Biochemist: Which surface of this LuxR C-terminal-related transcriptional regulator from Neptuniibacter does the nanobody cover?

Structural biologist: A greasy patch formed by its helices, plus the neighbouring loop near the C-terminus, which is polar and carries positive charge. CDR2 and CDR3 do nearly all the work. The structures here are modelled and the binding effects computed; nothing has been measured.

Biochemist: These are the two starting sequences, each numbered sequentially from its first residue.
Target: MPSKKVDQLTERQKTVLEGIVQGKSFYVIGCDLGISEAGVRDHMDRIYKRIGVNNRTAAAVAYLKHLNPGMKTRAIGM
Starting nanobody: QVQLVESGGGSVQAGGSLRLSCAASGTTLSKRIVGWFRQAPGKEREGVAALNEQLGVEYYADSVKGRFTVSLDNAKNTVYLQMNSLKPEDTALYYCAAQKIIGLRLLELKDYAYWGQGTQVTVSA

Structure prediction before any mutation:
């Protein structure tokens, strides 16, 4: 379960995910962390691999589910 | 200016149903985290349900899971709380609320900046 793997992320990776949940662009997240937009993208790729998702929406949902146990997800965009 | 206006409260016997509505102006609810909170006499305000429509996520207090459903009609900019199988312990003043900035905790009272006036729900045994 991706949400159960969030604890395996580094603090830096959790900070990147928090920015994604908050709707920040990779550029803004990079500014906040003192790294390039490409550096944020590299962090996101590692996050995807670590928690087993393939896009930023799935990563954001996994993080929210970790923080809010019992959260329900509806089908989006169907 | 953001305004939230609740309606649909009333009195009902245990086992009954009510649907609360919360119409918003000055903001687009589908772009925010929207929540329902309640406060019974002598108790602190507590979270009931929350919705992040963009991500398609819903969150419920344990005491209402399976009985209450939050939803949004984007065309009417209105969020609903469908309350089924009502119990006397659901008696409270119910508030609609929205977060100013998209937050991480879905039912944390302190993350909500905009509030309605409340609508009373009374459930008799």
């Amino acid at each position: 379960m991706p949400s159960k793997k969030v604890d395996q992320l580094t603090e830096r990776q959790k900070t990147v995910l928090e920015g994604i949940v908050q709707g920040k662009s990779f550029y803004v997240i990079g500014c906040d962390l003192g790294i390039s937009e490409a550096g944020v993208r590299d962090h996101m790729d590692r996050i995807y691999k670590r928690i087993g998702v393939n896009n930023r929406t799935a990563a954001a949902v996994a993080y929210l589910k970790h923080l809010n146990p019992g959260m329900k997800t509806r089908a989006i965009g169907m | 200016q953001v305004q939230l206006v609740e309606s649909g409260g009333g009195s009902v016997q245990a086992g009954g149903s009510l649907r609360l509505s919360c119409a918003a102006s000055g903001t687009t609810l589908s772009k925010r985290i929207v929540g329902w909170f309640r406060q019974a006499p002598g108790k602190e305000r507590e979270g009931v349900a929350a919705l992040n429509e963009q991500l398609g996520v819903e969150y419920y207090a344990d005491s209402v899971k399976g009985r209450f459903t939050v939803s949004l009609d984007n065309a009417k900019n209105t969020v609903y709380l469908q309350m089924n199988s009502l119990k006397p312990e659901d008696t409270a003043l119910y508030y609609c609320a929205a977060q100013k900035i998209i937050g991480l905790r879905l039912l944390e009272l302190k993350d909500y900046a905009y509030w309605g006036q409340g609508t009373q729900v009374t459930v008799s045994a």

Biochemist: Take Y59D/L104D first. In CDR2, Y59 packs against the target's N68, G70 and M71. In CDR3, L104 sits among E18, V21, Y63 and L67, and its backbone hydrogen-bonds to N68. Is this double substitution predicted to strengthen or weaken binding?

Structural biologist: To weaken it, by a large margin, so the starting design remains the incumbent. Neither aspartate is placed with confidence, so there are no new contacts to read. A likely reason is that both substitutions put a negative charge where a large nonpolar surface was buried, and L104 also has the target's acidic E18 beside it. The pair can't tell us which one costs more.

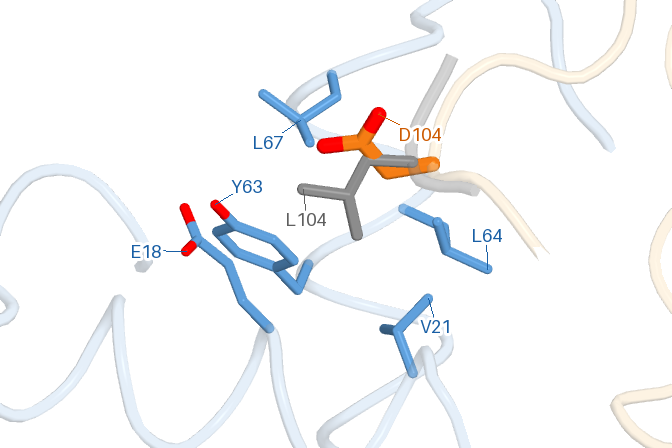
Close-up of L104D, with the old side chain in gray, the new one in orange and target residues including E18, V21, Y63 and L67 in blue. Throughout, dashed lines are the polar contacts of just the one model drawn; some don't hold up in repeat predictions, and the text doesn't count them.

Biochemist: Next is N52F, also in CDR2. N52 has no steady contact with the target. Should I prioritize this substitution when choosing which binders to make?

Structural biologist: Yes, prioritize it; predicted binding rises, and N52F is carried forward as the new incumbent. F52 makes only light contact with the target's L64. Even so, swapping a polar side chain for an aromatic one beside a nonpolar residue is a plausible source of the gain.

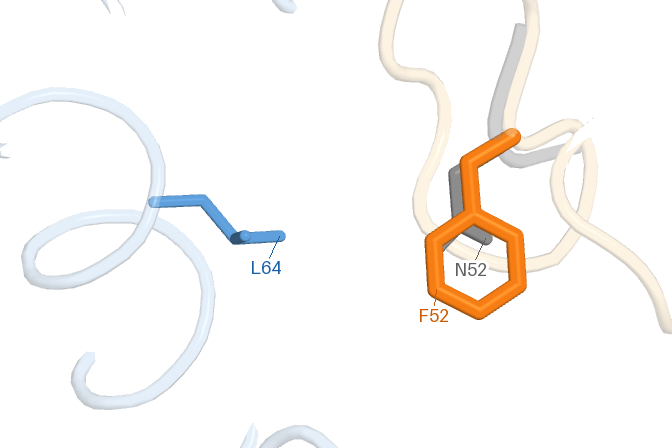
Close-up of N52F beside the target's L64.

Biochemist: Now Y112F/A113D, late in CDR3. Neither original residue touches the target steadily. Does the pair favour or disfavour binding?

Structural biologist: It is predicted to favour binding, and both substitutions join the incumbent. Neither F112 nor D113 gains a steady contact of its own. The one change at the interface is elsewhere: the binder's V57 now packs on the target's V61. The contacts don't really explain the improvement, and the two substitutions can't be credited separately.

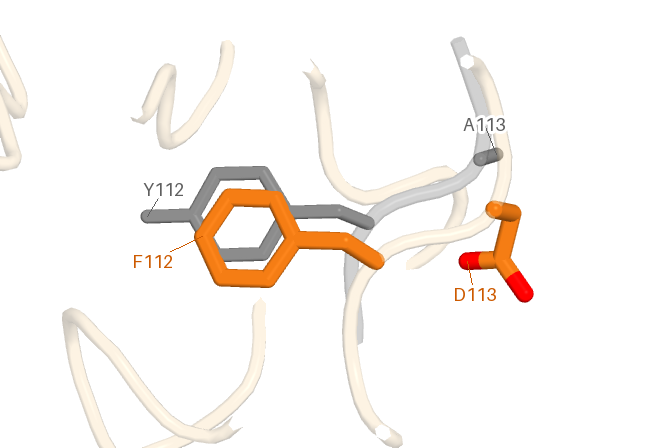
Close-up of Y112F/A113D, with no target residue close enough to be drawn.

Biochemist: L55I is a subtle one. L55, in CDR2, lightly touches the target's T57, A60, V61 and L64. Is the change bad news for binding?

Structural biologist: Yes, bad news by the prediction: binding weakens, and the incumbent keeps L55. Oddly, I55 packs more closely on T57 and V61, while its contacts with A60 and L64 drop away. The two side chains are equally greasy and equal in size, so only shape differs, and the contacts don't settle why that matters.

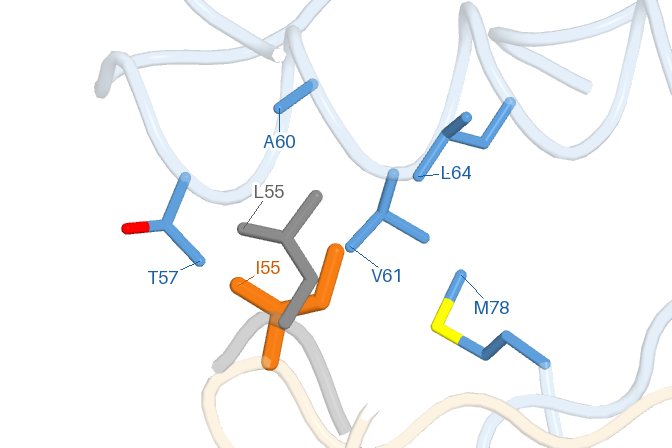
Close-up of L55I near the target's T57, A60, V61 and L64.

Biochemist: Then F52W/K110E. F52 brushes the target's V21 and L64; K110, in CDR3, has no steady contact. Is this variant a poorer binder than the incumbent?

Structural biologist: Yes, it is predicted to be poorer, and the incumbent stands. W52 actually packs more firmly on V21 and L64, and E110 still touches nothing steadily. What disappears is V57's packing on the target's V61, which may be part of the cost. Whether the tryptophan or the charge reversal is to blame stays open.

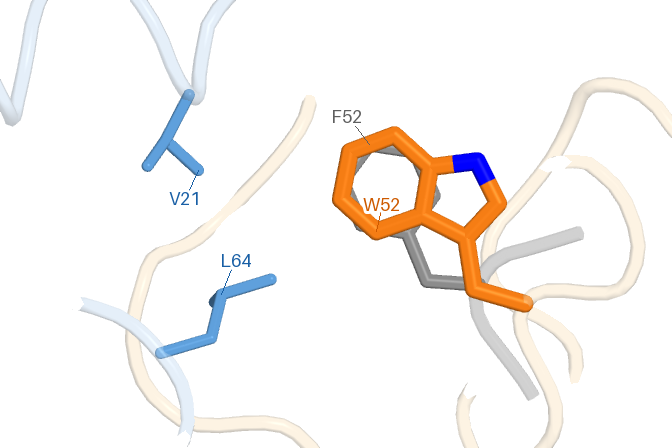
Close-up of F52W with the target's V21 and L64.

Biochemist: Move to I102 in CDR3. It packs on the target's V21 and Q22, and its backbone hydrogen-bonds to Q22. Would I102F be considered an affinity-maturing change?

Structural biologist: No, it is expected to erode affinity, and I102 stays in the incumbent. F102 packs on Q22 alone, without V21 or the backbone hydrogen bond, and L104 loses its packing on the target's Y63. The likely problem is size: a bulky aromatic ring seems to fit poorly here.

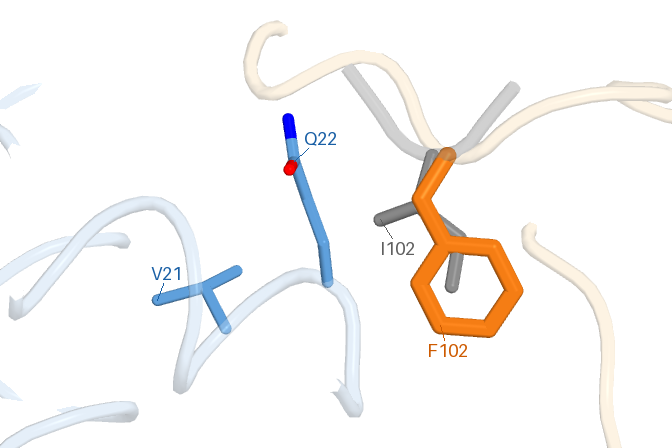
Close-up of I102F with the target's V21 and Q22.

Biochemist: I102Y replaces the same isoleucine with a ring that also carries a hydroxyl. Is it predicted to strengthen or weaken binding?

Structural biologist: To weaken it, and heavily; the incumbent is unchanged. Y102 keeps only its packing on Q22, again losing V21 and the backbone hydrogen bond, while V57 comes off the target's V61. That is consistent with a site that has little room for an aromatic side chain, and the added hydroxyl finds no partner on the target.

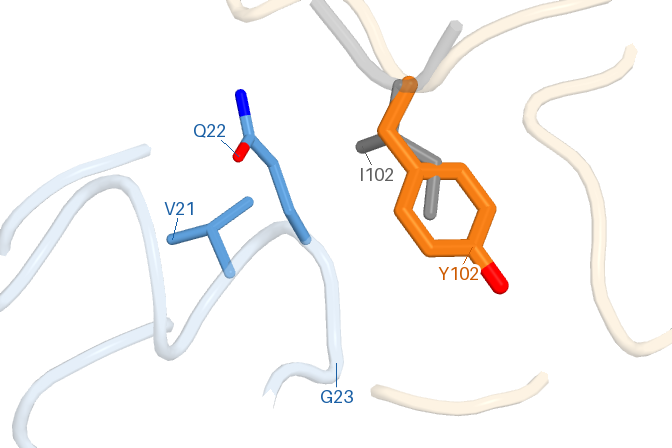
Close-up of I102Y near the target's V21, Q22 and G23.

Biochemist: Back in CDR2 there is G56E/V57Y. G56 shares a backbone-to-backbone hydrogen bond with the target's R74, and V57 packs on V61 and M71. Should this pair be prioritized?

Structural biologist: No, deprioritize it; predicted binding falls sharply, and the incumbent stays. Neither new residue has a confident position. Both are much larger than what they replace, so crowding in a closely packed stretch is a reasonable inference, though the pair doesn't show which residue does the damage.

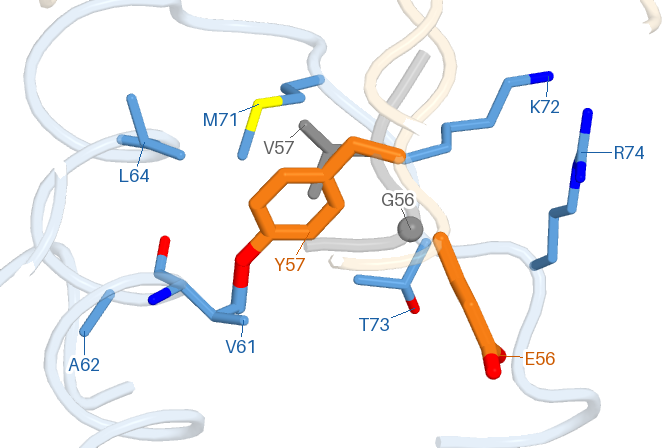
Close-up of G56E/V57Y around the target's V61, M71, K72 and R74.

Biochemist: I102L keeps the side chain aliphatic and the same size. The isoleucine's partners are still V21 and Q22. Does leucine favour or disfavour binding?

Structural biologist: It is predicted to disfavour binding, so I102 is retained. L102 preserves the backbone hydrogen bond to Q22 and the packing on that residue, but loses V21. Since size and greasiness match, the likely difference is shape: isoleucine branches right next to the backbone, leucine one carbon further out.

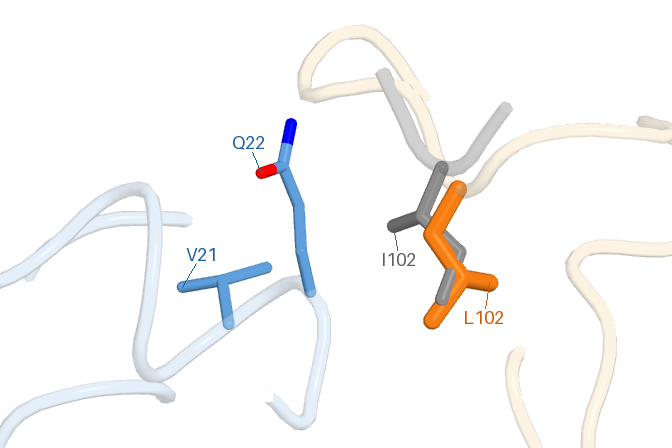
Close-up of I102L with the target's V21 and Q22.

Biochemist: L55V/G56P changes two neighbours. L55 lightly touches T57, A60, V61 and L64, and G56 has its backbone hydrogen bond with R74. Is this bad news for binding?

Structural biologist: Yes, very bad news in the predictions, and the incumbent holds. V55 still grazes T57, V61 and L64. P56 packs on the target's R74 and I76, but the backbone hydrogen bond is gone. Y59's side chain gains a hydrogen bond to the backbone of P69, while V57 loses V61 and I102 loses V21. Proline's rigidity, in place of flexible glycine, probably contributes, but the effect belongs to the pair.

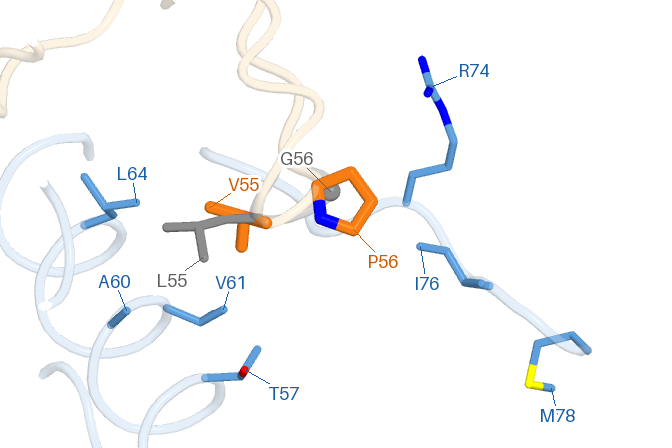
Close-up of L55V/G56P near the target's T57, V61, L64, R74 and I76.

Biochemist: Y59W tests a larger aromatic at the position that packs on the target's N68, G70 and M71. Is it a poorer binder than the incumbent?

Structural biologist: Yes, a poorer binder by prediction, so Y59 stays. W59 packs on G70 and M71 and its side chain hydrogen-bonds to the backbone of P69, but it gives up N68. Around it, F52 packs on L64, and E58 trades its salt bridge with the target's R74 for one with K72. The larger ring may disturb its neighbours, with the loss of the R74 salt bridge as one possible cost.

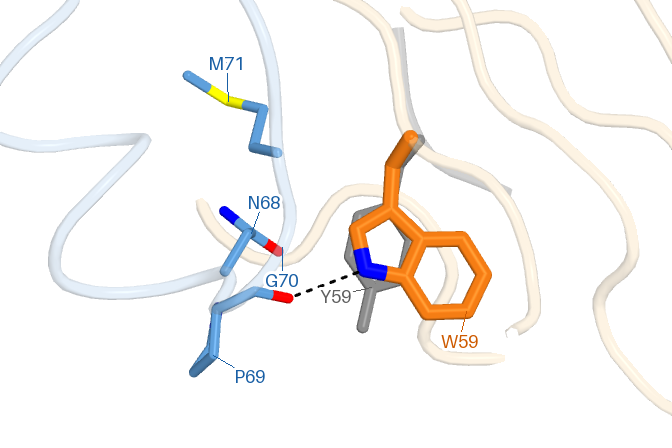
Close-up of Y59W with the target's N68, P69, G70 and M71.

Biochemist: Consider V57I/G103W. V57 packs on V61 and M71; G103, in CDR3, just grazes V21. Would the pair count as affinity-maturing?

Structural biologist: No, affinity is predicted to erode, and neither substitution is kept. I57 packs on L64 and M71 instead of V61 and M71. W103 has no steady contact, and E58 no longer packs on R74. A large tryptophan that finds no partner offers little to offset those changes, but the two effects can't be separated.

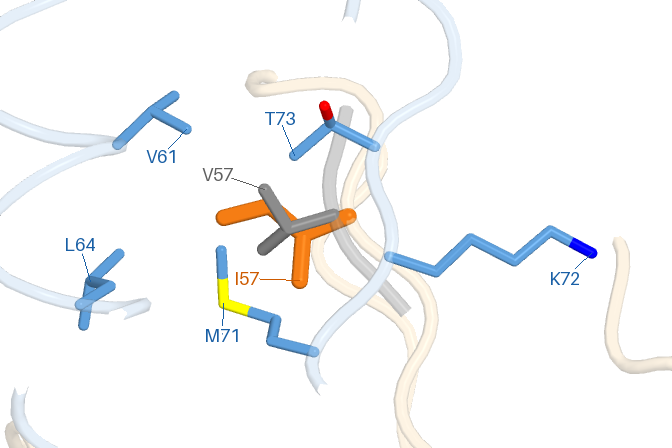
Close-up of V57I near the target's V61, L64 and M71.

Biochemist: Y59R/I102V puts a positive charge at 59 and trims the side chain at 102. The old contacts are N68, G70 and M71 for Y59, and V21 and Q22 for I102. Stronger or weaker?

Structural biologist: Neither; predicted binding stays about the same, and the incumbent is kept. R59 packs on N68, hydrogen-bonds to it, and also hydrogen-bonds through its side chain to the backbone of P69. V102 retains every contact the isoleucine had. L55 gains packing on A60, while E58 loses its packing on R74. Arginine's polar contacts plausibly make up for the lost G70 and M71 packing.

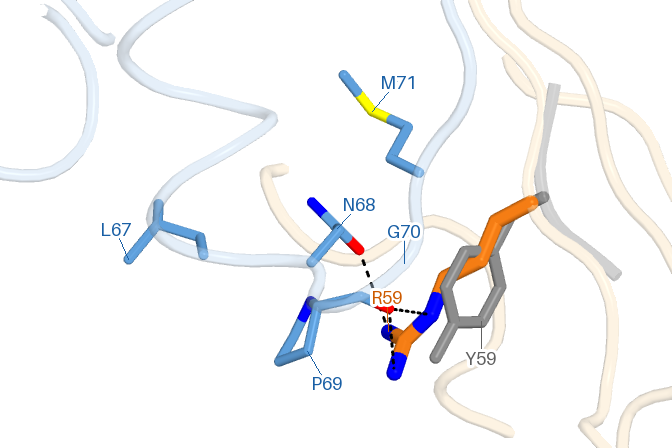
Close-up of Y59R with the target's N68, P69, G70 and M71.

Biochemist: I101W/R105M stays within CDR3. I101 has no steady contact; R105 packs on the target's L67, and its side chain hydrogen-bonds to that residue's backbone. Should I prioritize it?

Structural biologist: There is no particular reason to; predicted binding is essentially unchanged, and the incumbent stays. W101 makes no steady contact. M105 still packs on L67 but lacks the hydrogen bond. Methionine's long nonpolar side chain may cover L67 well enough to compensate, unless W101 is hiding a small loss.

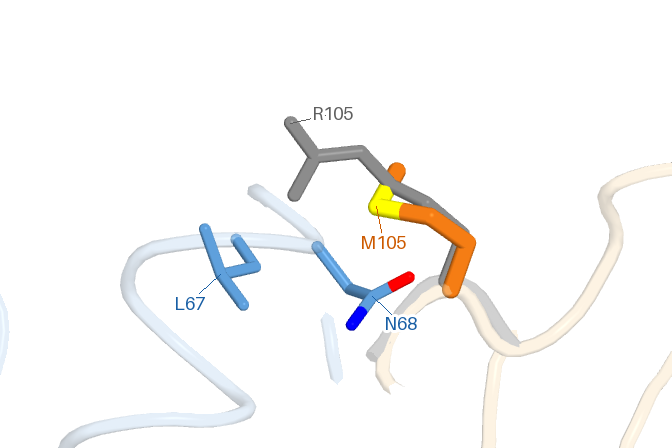
Close-up of R105M with the target's L67 and N68.

Biochemist: Y59F removes just the hydroxyl from the tyrosine that packs on N68, G70 and M71. Does that favour or disfavour binding?

Structural biologist: It does neither, according to the prediction, and the incumbent keeps Y59. F59 packs on the same three target residues. The hydroxyl makes no hydrogen bond to the target in this incumbent, so losing it should cost little.

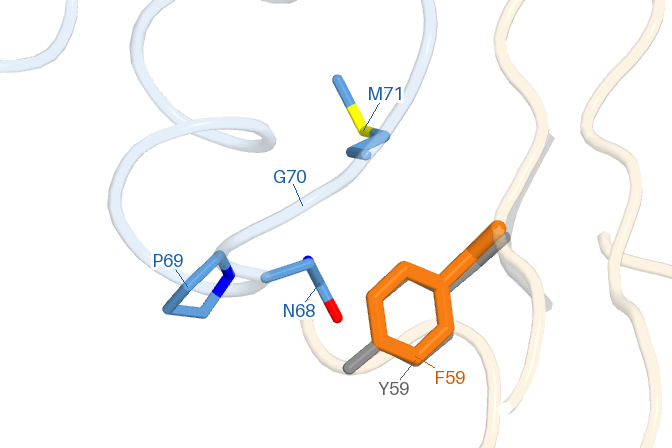
Close-up of Y59F with the target's N68, G70 and M71.

Biochemist: E58T/R105P touches both loops. E58 shares a backbone-to-backbone hydrogen bond with the target's K72, and packs on and forms a salt bridge with R74. R105 holds L67. Is this bad news?

Structural biologist: Yes, strongly so by prediction, and the incumbent remains. T58 keeps the backbone hydrogen bond but, being uncharged, cannot form the salt bridge. P105 only skims L67 and N68. V57 also loses V61, and L104 loses its backbone hydrogen bond to N68. The damage is shared between two substitutions that aren't tested apart.

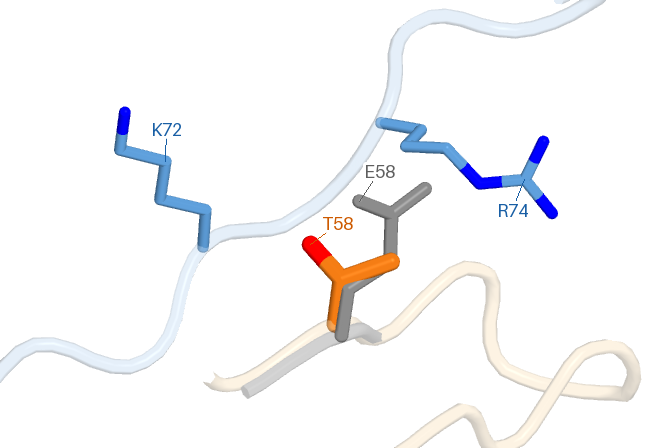
Close-up of E58T with the target's K72 and R74.

Biochemist: I102T/D111P returns to position 102, where isoleucine packs on V21 and Q22 and its backbone hydrogen-bonds to Q22. D111 has no steady contact. Is this a poorer binder than the incumbent?

Structural biologist: No, it is predicted to be a better one, and it becomes the incumbent. T102 only grazes Q22, and P111 touches nothing steadily. Elsewhere, F52 packs on L64, I101 packs on Q22, and Y59's side chain hydrogen-bonds to the backbone of P69. Against that, V57 loses V61, E58 loses its packing on R74 though not the salt bridge, and L106 loses M71. This mixed ledger doesn't clearly explain the gain, and neither substitution can claim it alone.

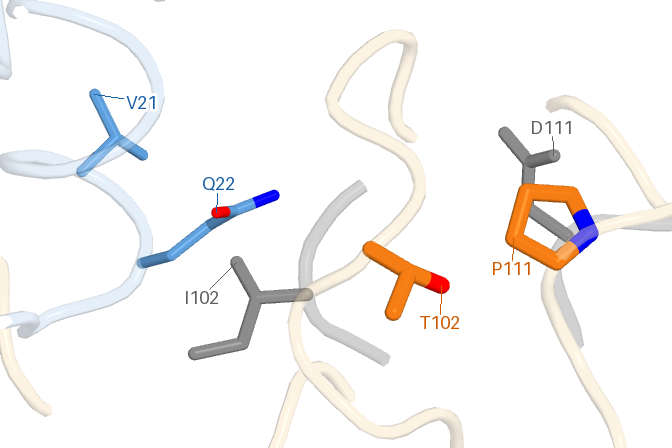
Close-up of I102T/D111P with the target's V21 and Q22.

Biochemist: With that background in place, E58T/R105P can be asked about again. E58 still has its backbone hydrogen bond with K72 and its salt bridge with R74, and R105 still holds L67. Is the pair affinity-maturing here?

Structural biologist: No, it is predicted to erode affinity severely, and the incumbent is untouched. This time neither T58 nor P105 has a confident position. Losing the negative charge opposite R74 remains a sensible partial explanation, and the changed background doesn't rescue the pair.

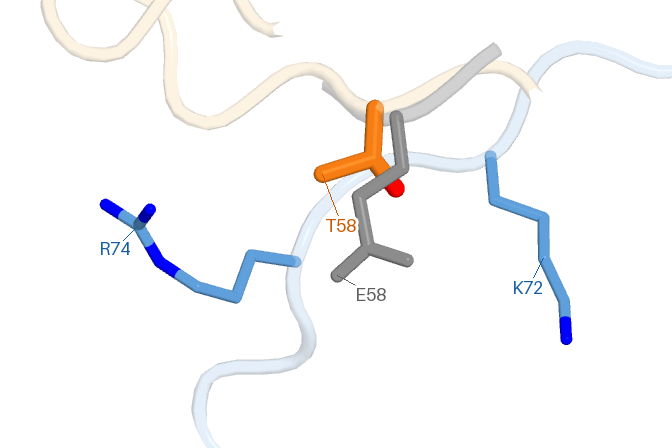
Close-up of E58T with the target's K72 and R74.

Biochemist: Which design is the overall best, then?

Structural biologist: The one carrying N52F, I102T, D111P, Y112F and A113D, predicted to bind far better than the starting nanobody.
Best nanobody: QVQLVESGGGSVQAGGSLRLSCAASGTTLSKRIVGWFRQAPGKEREGVAALFEQLGVEYYADSVKGRFTVSLDNAKNTVYLQMNSLKPEDTALYYCAAQKITGLRLLELKPFDYWGQGTQVTVSA

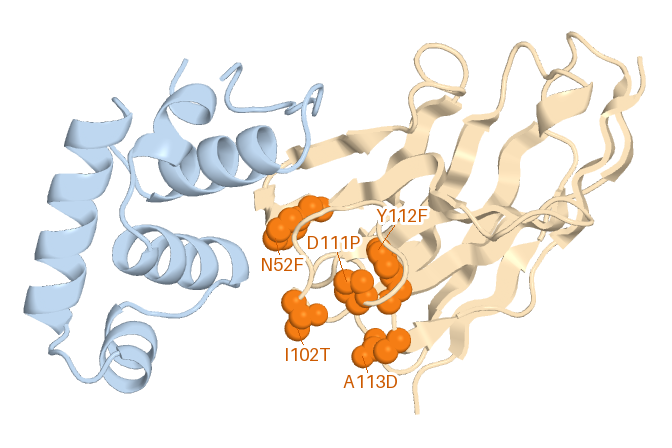
The whole final complex, with the target in pale blue, the binder in pale orange and the side chains that differ from the start as orange spheres.

Biochemist: What does this target want from a binder?

Structural biologist: The predictions favor a greasy centre with a charged edge. L104 is the central nonpolar anchor, among the target's E18, V21, Y63, L64 and L67; aspartate there failed badly, though alongside Y59D. At 52, phenylalanine beats asparagine, next to V21 and L64. Leucine is preferred to isoleucine at 55.

At the edge, the predictions favor keeping acidic E58 opposite R74, where E53 also forms a salt bridge; E58T was tried only with R105P. Position 59 accepts tyrosine, phenylalanine and, paired with I102V, arginine, but not tryptophan.

Biochemist: And what should a designer avoid?

Structural biologist: Aromatics or leucine at 102. Isoleucine, valine and threonine, all branched next to the backbone, fare better there, though valine and threonine were tested only in pairs. Leave G56 and V57 small, since every pair that altered them lost binding. At 105, methionine looks tolerable and proline risky, again from pairs. Finally, don't dismiss residues 111 to 113: changes there accompany predicted gains without touching the target, and the contacts don't say why.